# Changing a nanobody against a stress-response A/B barrel protein

The target was a stress-response A/B barrel domain-containing protein from Micrococcaceae, possibly a single domain of it: MTDDAENEREISLTRPDYGPGIVRHIVLFRYRDDIDGKDLQEIEQKFHEIQTSKRDGRPYILSIESGAQNSPEGLGQGFHQAYIVSFASQGDRNYYVGEPLITDPALYDPMHHAFKSFITNYISGQESSVLVFDLHVQAPQ

The starting nanobody, numbered sequentially along its chain: QVQLQESGGGLVQAGGSLRLSCAASGSNISKKIMGWYRQAPGKQREFVAISIADVTLYAGSVKGRFTISRDNAKNTVYLQMNSLEPEDTAVYYCNVFRNWRNYWGQGTQVTVSA

Computed backbone of the complex, before any changes:
Amino acid sequence: MTDDAENEREISLTRPDYGPGIVRHIVLFRYRDDIDGKDLQEIEQKFHEIQTSKRDGRPYILSIESGAQNSPEGLGQGFHQAYIVSFASQGDRNYYVGEPLITDPALYDPMHHAFKSFITNYISGQESSVLVFDLHVQAPQ
Amino acid sequence: QVQLQESGGGLVQAGGSLRLSCAASGSNISKKIMGWYRQAPGKQREFVAISIADVTLYAGSVKGRFTISRDNAKNTVYLQMNSLEPEDTAVYYCNVFRNWRNYWGQGTQVTVSA
């Protein structure tokens, strides 16, 4: 019974119409010192391949943008690369992000979760090597 | 707490094939992220393949040659390795990924001779 109630909550939190409006999911990575250019190419390719992920047969990720750290201010805290993943709702973002909020694999994006397992091979410590900032874009519309 | 037991490693000629198996116990794998990693002597453990649901990802160096699959009824994950090269020589580890943590088996040795 507790599992069924948790599943109903997770279904609600992942609905495409939950929290409508543009969400930017911003992820910064700090990589191990020994990764090379081939590693970086593979990481970028696999991250951008997530754009092709479908939910119930339809695309749901509006865009994935990326770039290397380029600020001259010295305030980057050692992060090497950023990815910006954009969604039309908080529900689509919750489906993408999955754990810990969404624990049922039928209710989160398996491509993104496979990528999370993959990237742990290249980062130097999960908590200190991944920084996430999500925002719900303030717009007139 | 899942326990993972790899098997199917061995010595094979370049161009040959092997199929690795990973039997899981203590937990059902059907809703888990399962994977294969490998570690060559003097190198760090590297990603080979990941499976969750009906999605698979492969390292570029093995794409098109290796296939990860699973049999949920047997609680087992497989790695079919074709067109093997000496550079594939390594200990191969089965893995479960959950909540940003990897859990490993004991490994099985694959050696590819020229």

Every structure and every effect on binding described here was computed, not measured.

Trial 1. With methionine in place of Leu57, in the nanobody's CDR2, predicted binding was stronger. Leucine had rested against the target's Lys46 and Ala114. Methionine kept those contacts and also reached Phe115 and Phe118, probably because its longer, flexible chain fitted this hydrophobic helical surface better. Elsewhere, the backbone of the nanobody's Arg45 gained a hydrogen bond to the target's Asn121. This design became the template, the basis for further changes.

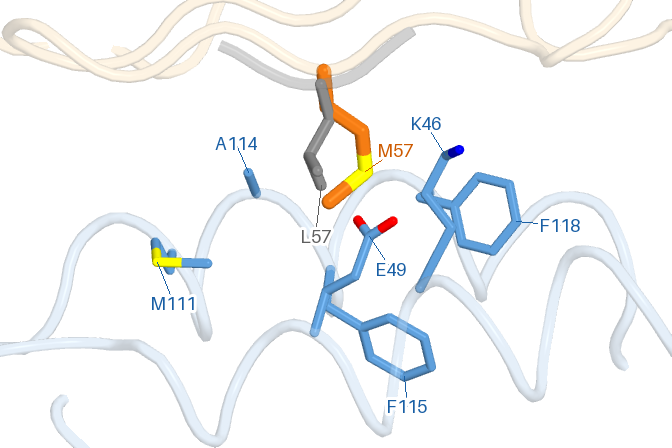
Methionine (orange) in place of Leu57 (gray), with target residues in blue, including Lys46, Ala114, Phe115 and Phe118. Each close-up shows one of several predicted models, with close polar atoms joined by dashes; the text follows the consensus of the predictions, so the two can differ.

Trial 2. Aspartate in place of Met57, together with histidine in place of Asn95 in CDR3, came out far behind in the prediction. The model could no longer place the nanobody with confidence. A short, charged aspartate would be a poor partner for the target's phenylalanines, whereas the nanobody's Asn95 had only grazed the target's Ser117. That made position 57 the likelier culprit, though the two changes were not separated. Neither was kept.

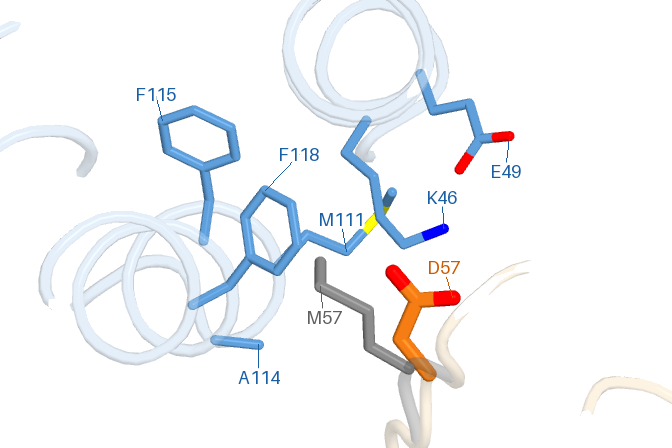
Aspartate in place of Met57, laid onto the earlier pose near the target's Lys46, Ala114, Phe115 and Phe118.

Trial 3. Tyrosine in place of Phe97, in CDR3, left predicted binding about the same. Both rings lay against the target's Lys116, Ser117 and Thr120, so the extra hydroxyl seemed to offer little. A hydrogen bond from the backbone of the nanobody's Asn99 to the target's Glu99 disappeared without evident cost. The template kept phenylalanine.

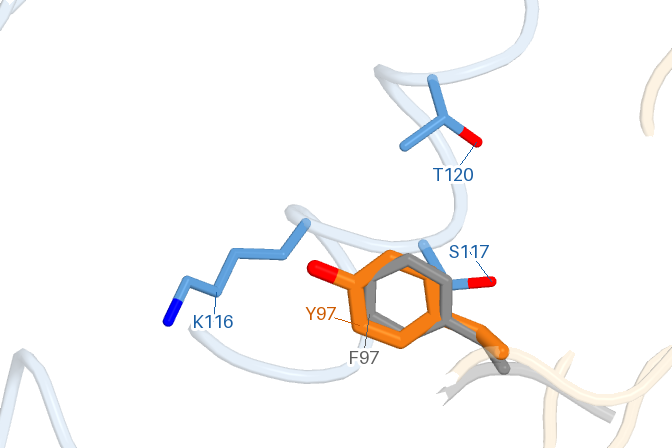
Tyrosine in place of Phe97, beside the target's Lys116, Ser117 and Thr120.

Trial 4. Leucine in place of Tyr58 in CDR2 and serine in place of Asn99 in CDR3 were together predicted to be harmless, but no help. Before and after, position 58 hydrogen-bonded to the target's Lys46 and position 99 to its Glu99. Both bonds used the nanobody's backbone, which may explain why the side chains could be swapped. The template stayed as it was.

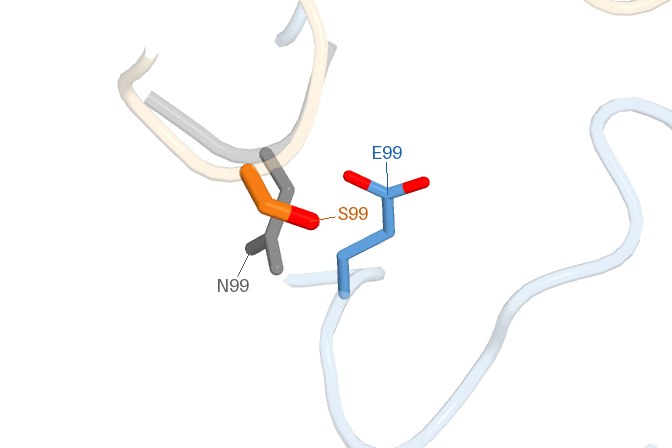
Serine in place of Asn99, next to the target's Glu99.

Trial 5. Tyrosine in place of Lys31, in CDR1, came out level with the template in the prediction. Lysine had leaned on Pro105 in a target loop, and tyrosine did the same. Aromatic rings often stack well against proline, but this one found no additional partner and was not adopted.

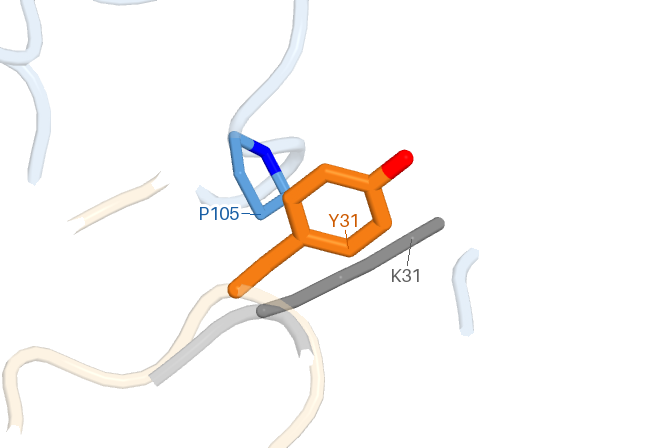
Tyrosine in place of Lys31, beside the target's Pro105.

Trial 6. Serine in place of Phe97 and histidine in place of Asn102, both in CDR3, made the nanobody far more likely to bind, by the model. Phenylalanine had contacted the target's Lys116, Ser117 and Thr120, and asparagine had hydrogen-bonded to Thr120, yet neither new residue held a lasting contact. Instead, the nanobody settled into a different position. Its Ile33 took over from Lys31 against the target's Pro105, and its framework Tyr37 lost hydrogen bonds to the target's Ser117. Framework Phe47 now met that serine and formed a backbone hydrogen bond to the target's Asn121. The old CDR3 contacts may have held the nanobody in a poorer arrangement, although this trial could not credit either change alone. Both entered the template.

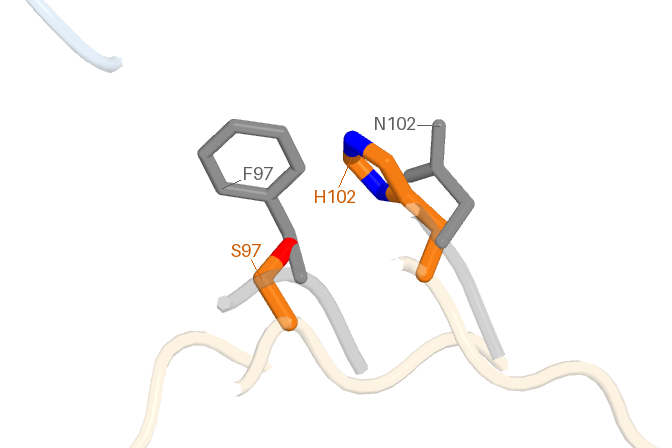
Serine in place of Phe97 and histidine in place of Asn102, with the old nanobody laid onto the new pose and no target residue close enough to draw.

Trial 7. Predicted binding was stronger with arginine in place of Ala53, in CDR2. Alanine had only brushed the target's Pro110. Arginine lay along Ala106 and Pro110 and hydrogen-bonded to Tyr95 and to the backbone of Pro105 and Ala106. Loops often leave backbone carbonyls exposed, and arginine's long stem and hydrogen-donating tip seemed well suited to reaching them. The change was carried forward.

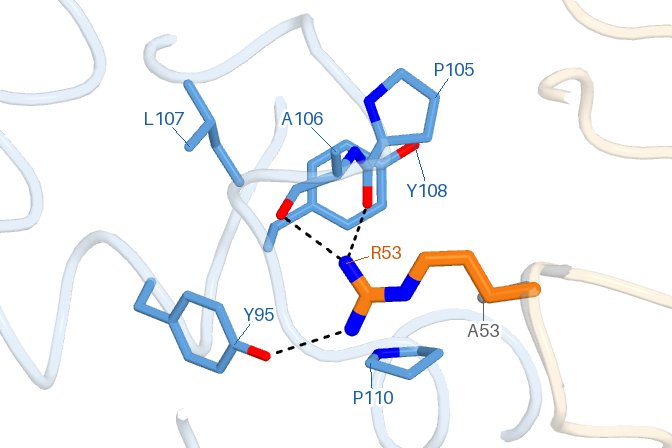
Arginine in place of Ala53, among the target's Tyr95, Pro105, Ala106 and Pro110.

Trial 8. Alanine in place of Ile33 in CDR1, combined with leucine in place of Arg53, came out behind in the prediction. Isoleucine had touched the target's Pro105, Tyr108 and His113, while alanine only skimmed His113. Leucine, whose side chain cannot form hydrogen bonds, lost those of arginine and made only faint contact with the target's Pro105 and Ala106. Either loss could have mattered, and both changes were dropped.

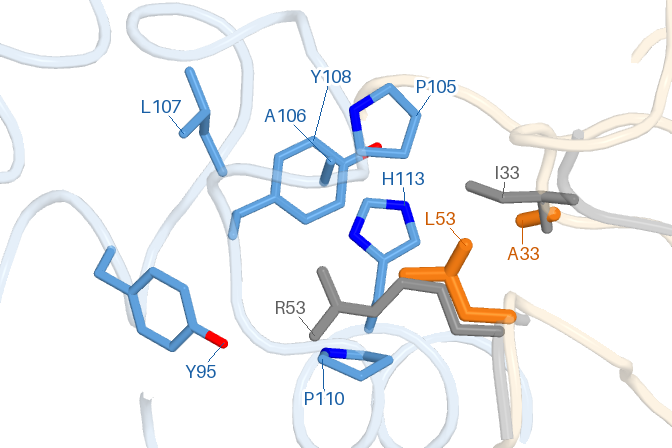
Leucine in place of Arg53 and alanine in place of Ile33, near the target's Tyr95, Pro105, Tyr108 and His113.

Trial 9. On its own, alanine in place of Ile33 was predicted to be harmless. It kept contact with the target's His113 but gave up Pro105 and Tyr108, and the nanobody's Arg53 lost its bond to the backbone of the target's Ala106. Meanwhile the nanobody's Ile52 picked up Tyr108, perhaps compensating. This pointed to position 53 as the source of the previous loss. With nothing gained, the template kept Ile33.

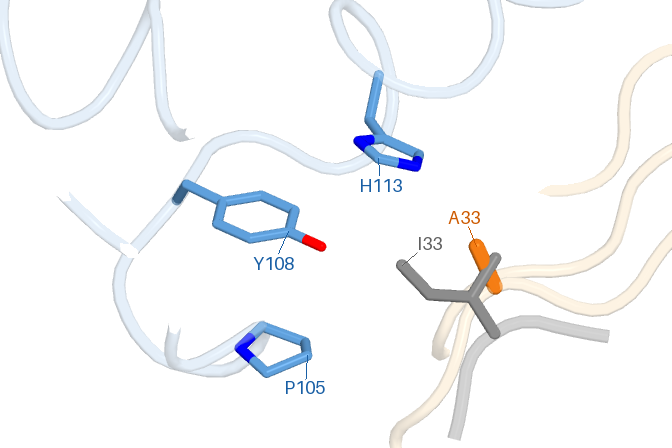
Alanine in place of Ile33, facing the target's Pro105, Tyr108 and His113.

Trial 10. With threonine in place of Ile52 and arginine in place of Tyr58, both in CDR2, predicted binding was much weaker. Isoleucine had nestled against the target's Pro110 and His113, whereas the smaller, more polar threonine touched Ala114 instead. Position 58 stayed at the fringe of the target's Lys46 and Phe118. Lost hydrophobic contact at 52 was a plausible cause, though a new positive charge near Lys46 might also have contributed. The pair was discarded.

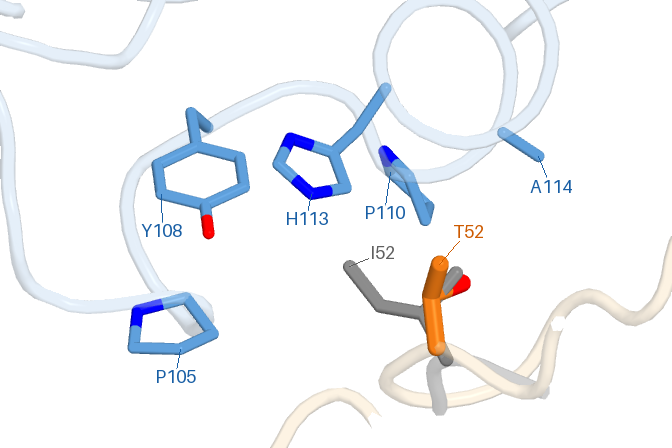
Threonine in place of Ile52, near the target's Pro110, His113 and Ala114.

Trial 11. Glycine in place of Arg53, along with phenylalanine in place of Trp100 in CDR3, was predicted to be very harmful. Glycine lost all of arginine's hold on the target's Tyr95 and the nearby loop. Phenylalanine preserved tryptophan's contact with the target's Glu99, added a backbone hydrogen bond to it and also touched Pro100. The contacts therefore suggested that the damage came from position 53. The template was unchanged.

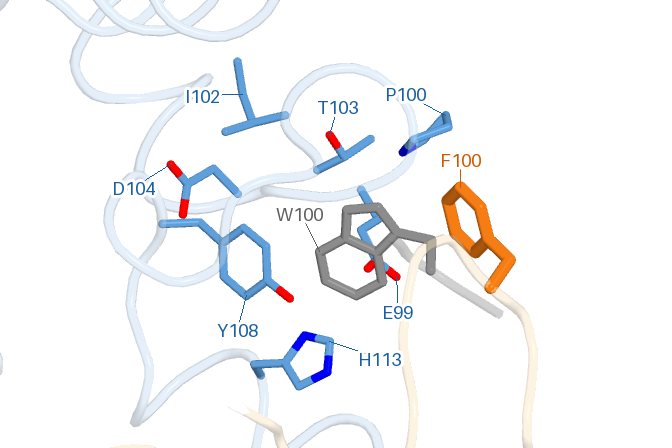
Phenylalanine in place of Trp100, beside the target's Glu99 and Pro100.

Trial 12. The nanobody was far less likely to bind, by the model, with threonine in place of Ile52 and lysine in place of Arg53. No reliable arrangement of the complex emerged, so there were no new contacts to examine. Lysine keeps the positive charge but lacks arginine's broad, flat hydrogen-bonding group, and threonine offers less hydrophobic surface to the target's Pro110 and His113. The blame could not be divided, and neither change was retained.

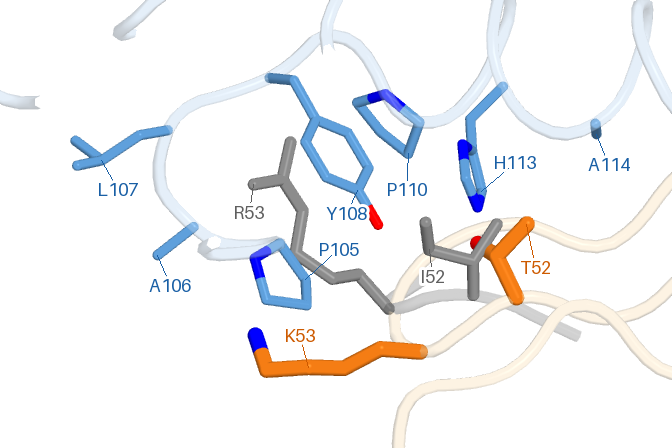
Lysine in place of Arg53 and threonine in place of Ile52, near the target's Pro105, Ala106, Pro110 and His113.

Trial 13. Leucine in place of Arg53, this time alone, came out far behind in the prediction. The hydrogen bonds to the target's Tyr95 and loop backbone vanished, as did the contacts with Ala106 and Pro110, leaving a glancing touch on Pro105. Hydrophobic bulk apparently could not stand in for arginine's reach and polar tip. The contacts did not explain why the loss had been milder alongside Ala33 in trial 8. Arg53 stayed.

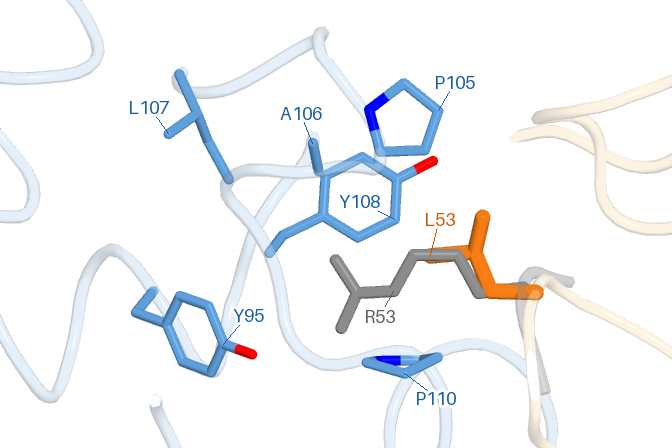
Leucine in place of Arg53, near the target's Tyr95, Pro105, Ala106 and Pro110.

Trial 14. Isoleucine in place of Met34, in CDR1, was predicted to be helpful. Neither residue made sustained contact with the target, so the interface offered no explanation. This position usually points into a nanobody's core, where a stiffer, branched side chain might steady the loop, but that was only a guess. Ile34 joined the template.

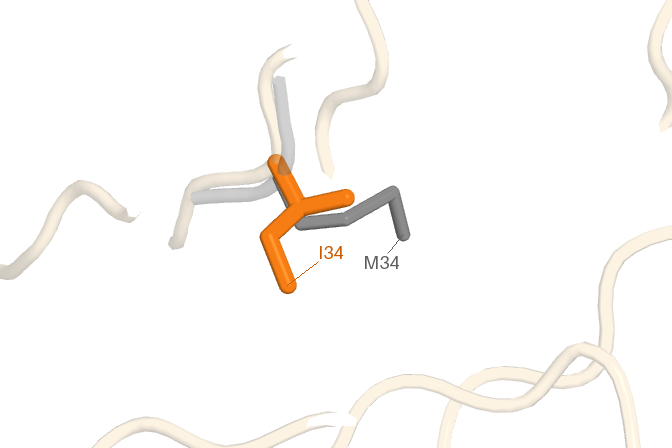
Isoleucine in place of Met34, with no target residue near enough to draw.

Trial 15. Serine in place of Asn28 in CDR1 and phenylalanine in place of Ser97 gave much weaker predicted binding. Position 28 stayed clear of the target, while phenylalanine returned to the target's Lys116, Ser117 and Thr120. The nanobody moved, undoing the exchanges of trial 6. Its Lys31 and Tyr37 regained their old contacts, its Ile33 left the target's Pro105, and its Phe47 lost the target's Ser117 and Asn121. Neither change was kept.

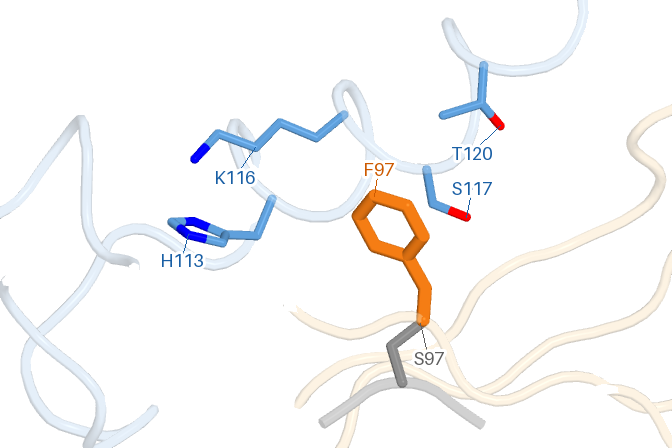
Phenylalanine in place of Ser97, with the old nanobody laid onto the new pose, by the target's Lys116, Ser117 and Thr120.

Trial 16. Phenylalanine in place of Ser97, with no other change, was predicted to be very harmful. The ring again met the target's Lys116, Ser117 and Thr120, and the nanobody again moved. Its Tyr37 and Ile50 engaged the target's Ser117, while Ile33 and Phe47 lost the same contacts as in the previous trial. Since the nanobody's His102 was still present, position 97 alone was enough to switch the arrangement. The ring seemed to prop the nanobody in a less favorable position, despite touching more of the target than serine did. Ser97 remained.

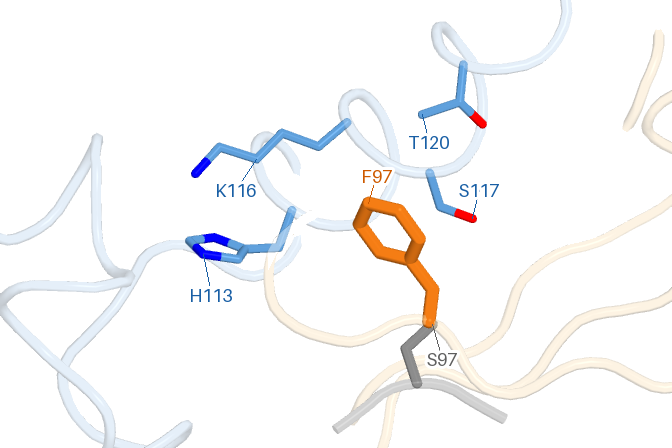
Phenylalanine alone in place of Ser97, with the old nanobody laid onto the new pose, near the target's His113, Lys116, Ser117 and Thr120.

Trial 17. Arginine in place of Met57 and valine in place of Tyr58 left the nanobody much less likely to bind, by the model. The prediction settled on no trustworthy complex. Tyrosine had only lightly touched the target's Lys46 and Phe118, whereas methionine had covered Lys46, Ala114, Phe115 and Phe118. A positive charge beside that lysine and those rings was probably unwelcome, though valine's share was not isolated. The template stood.

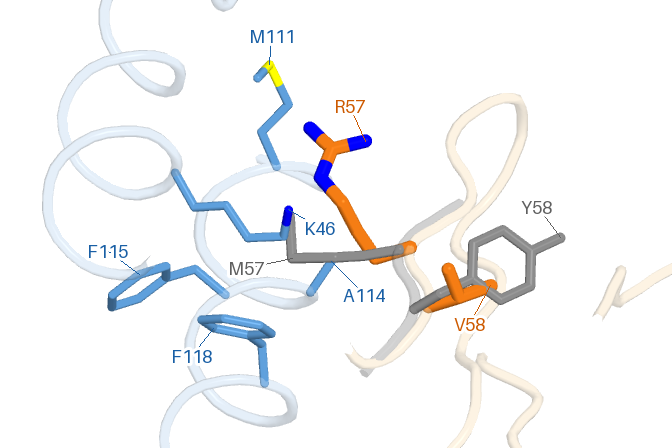
Arginine in place of Met57 and valine in place of Tyr58, laid onto the earlier pose near the target's Lys46, Phe115 and Phe118.

The best design overall was the template from trial 14, carrying Ile34, Arg53, Met57, Ser97 and His102. It came out far ahead of the starting nanobody in the prediction, with a confidently modelled interface: QVQLQESGGGLVQAGGSLRLSCAASGSNISKKIIGWYRQAPGKQREFVAISIRDVTMYAGSVKGRFTISRDNAKNTVYLQMNSLEPEDTAVYYCNVSRNWRHYWGQGTQVTVSA

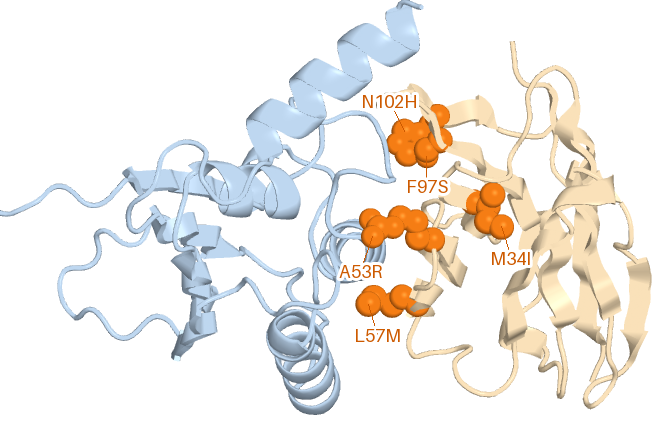
The final complex, with the target in pale blue, the nanobody in pale orange and the side chains that differ from the start as orange spheres.

Against this target, the predictions favored hydrophobic side chains along the helical surface from Pro110 to Phe118, supplied mostly by the nanobody's CDR2. Met57 reached the target's Phe115 and Phe118, Ile52 covered its Tyr108, Pro110 and His113, and Ile50, Val55 and framework Phe47 filled out the patch. At the adjoining loop, they favored a long hydrogen-bond donor. In the final model, the nanobody's Arg53 bonded to the target's Tyr95 and to the backbone of Pro105 and Tyr108.

In CDR3, the predictions favored a small serine at 97, even without a contact of its own, while Asn99 and Trp100 met the target's loop from Glu99 to Thr103. In CDR1, they preferred isoleucine at 34 and tolerated the swaps tried at 31 and 33. The clearest things to avoid were a bulky ring at 97 and the loss of arginine at 53. Charge at 57 and threonine at 52 also looked unfavorable, though each was only tried alongside another change.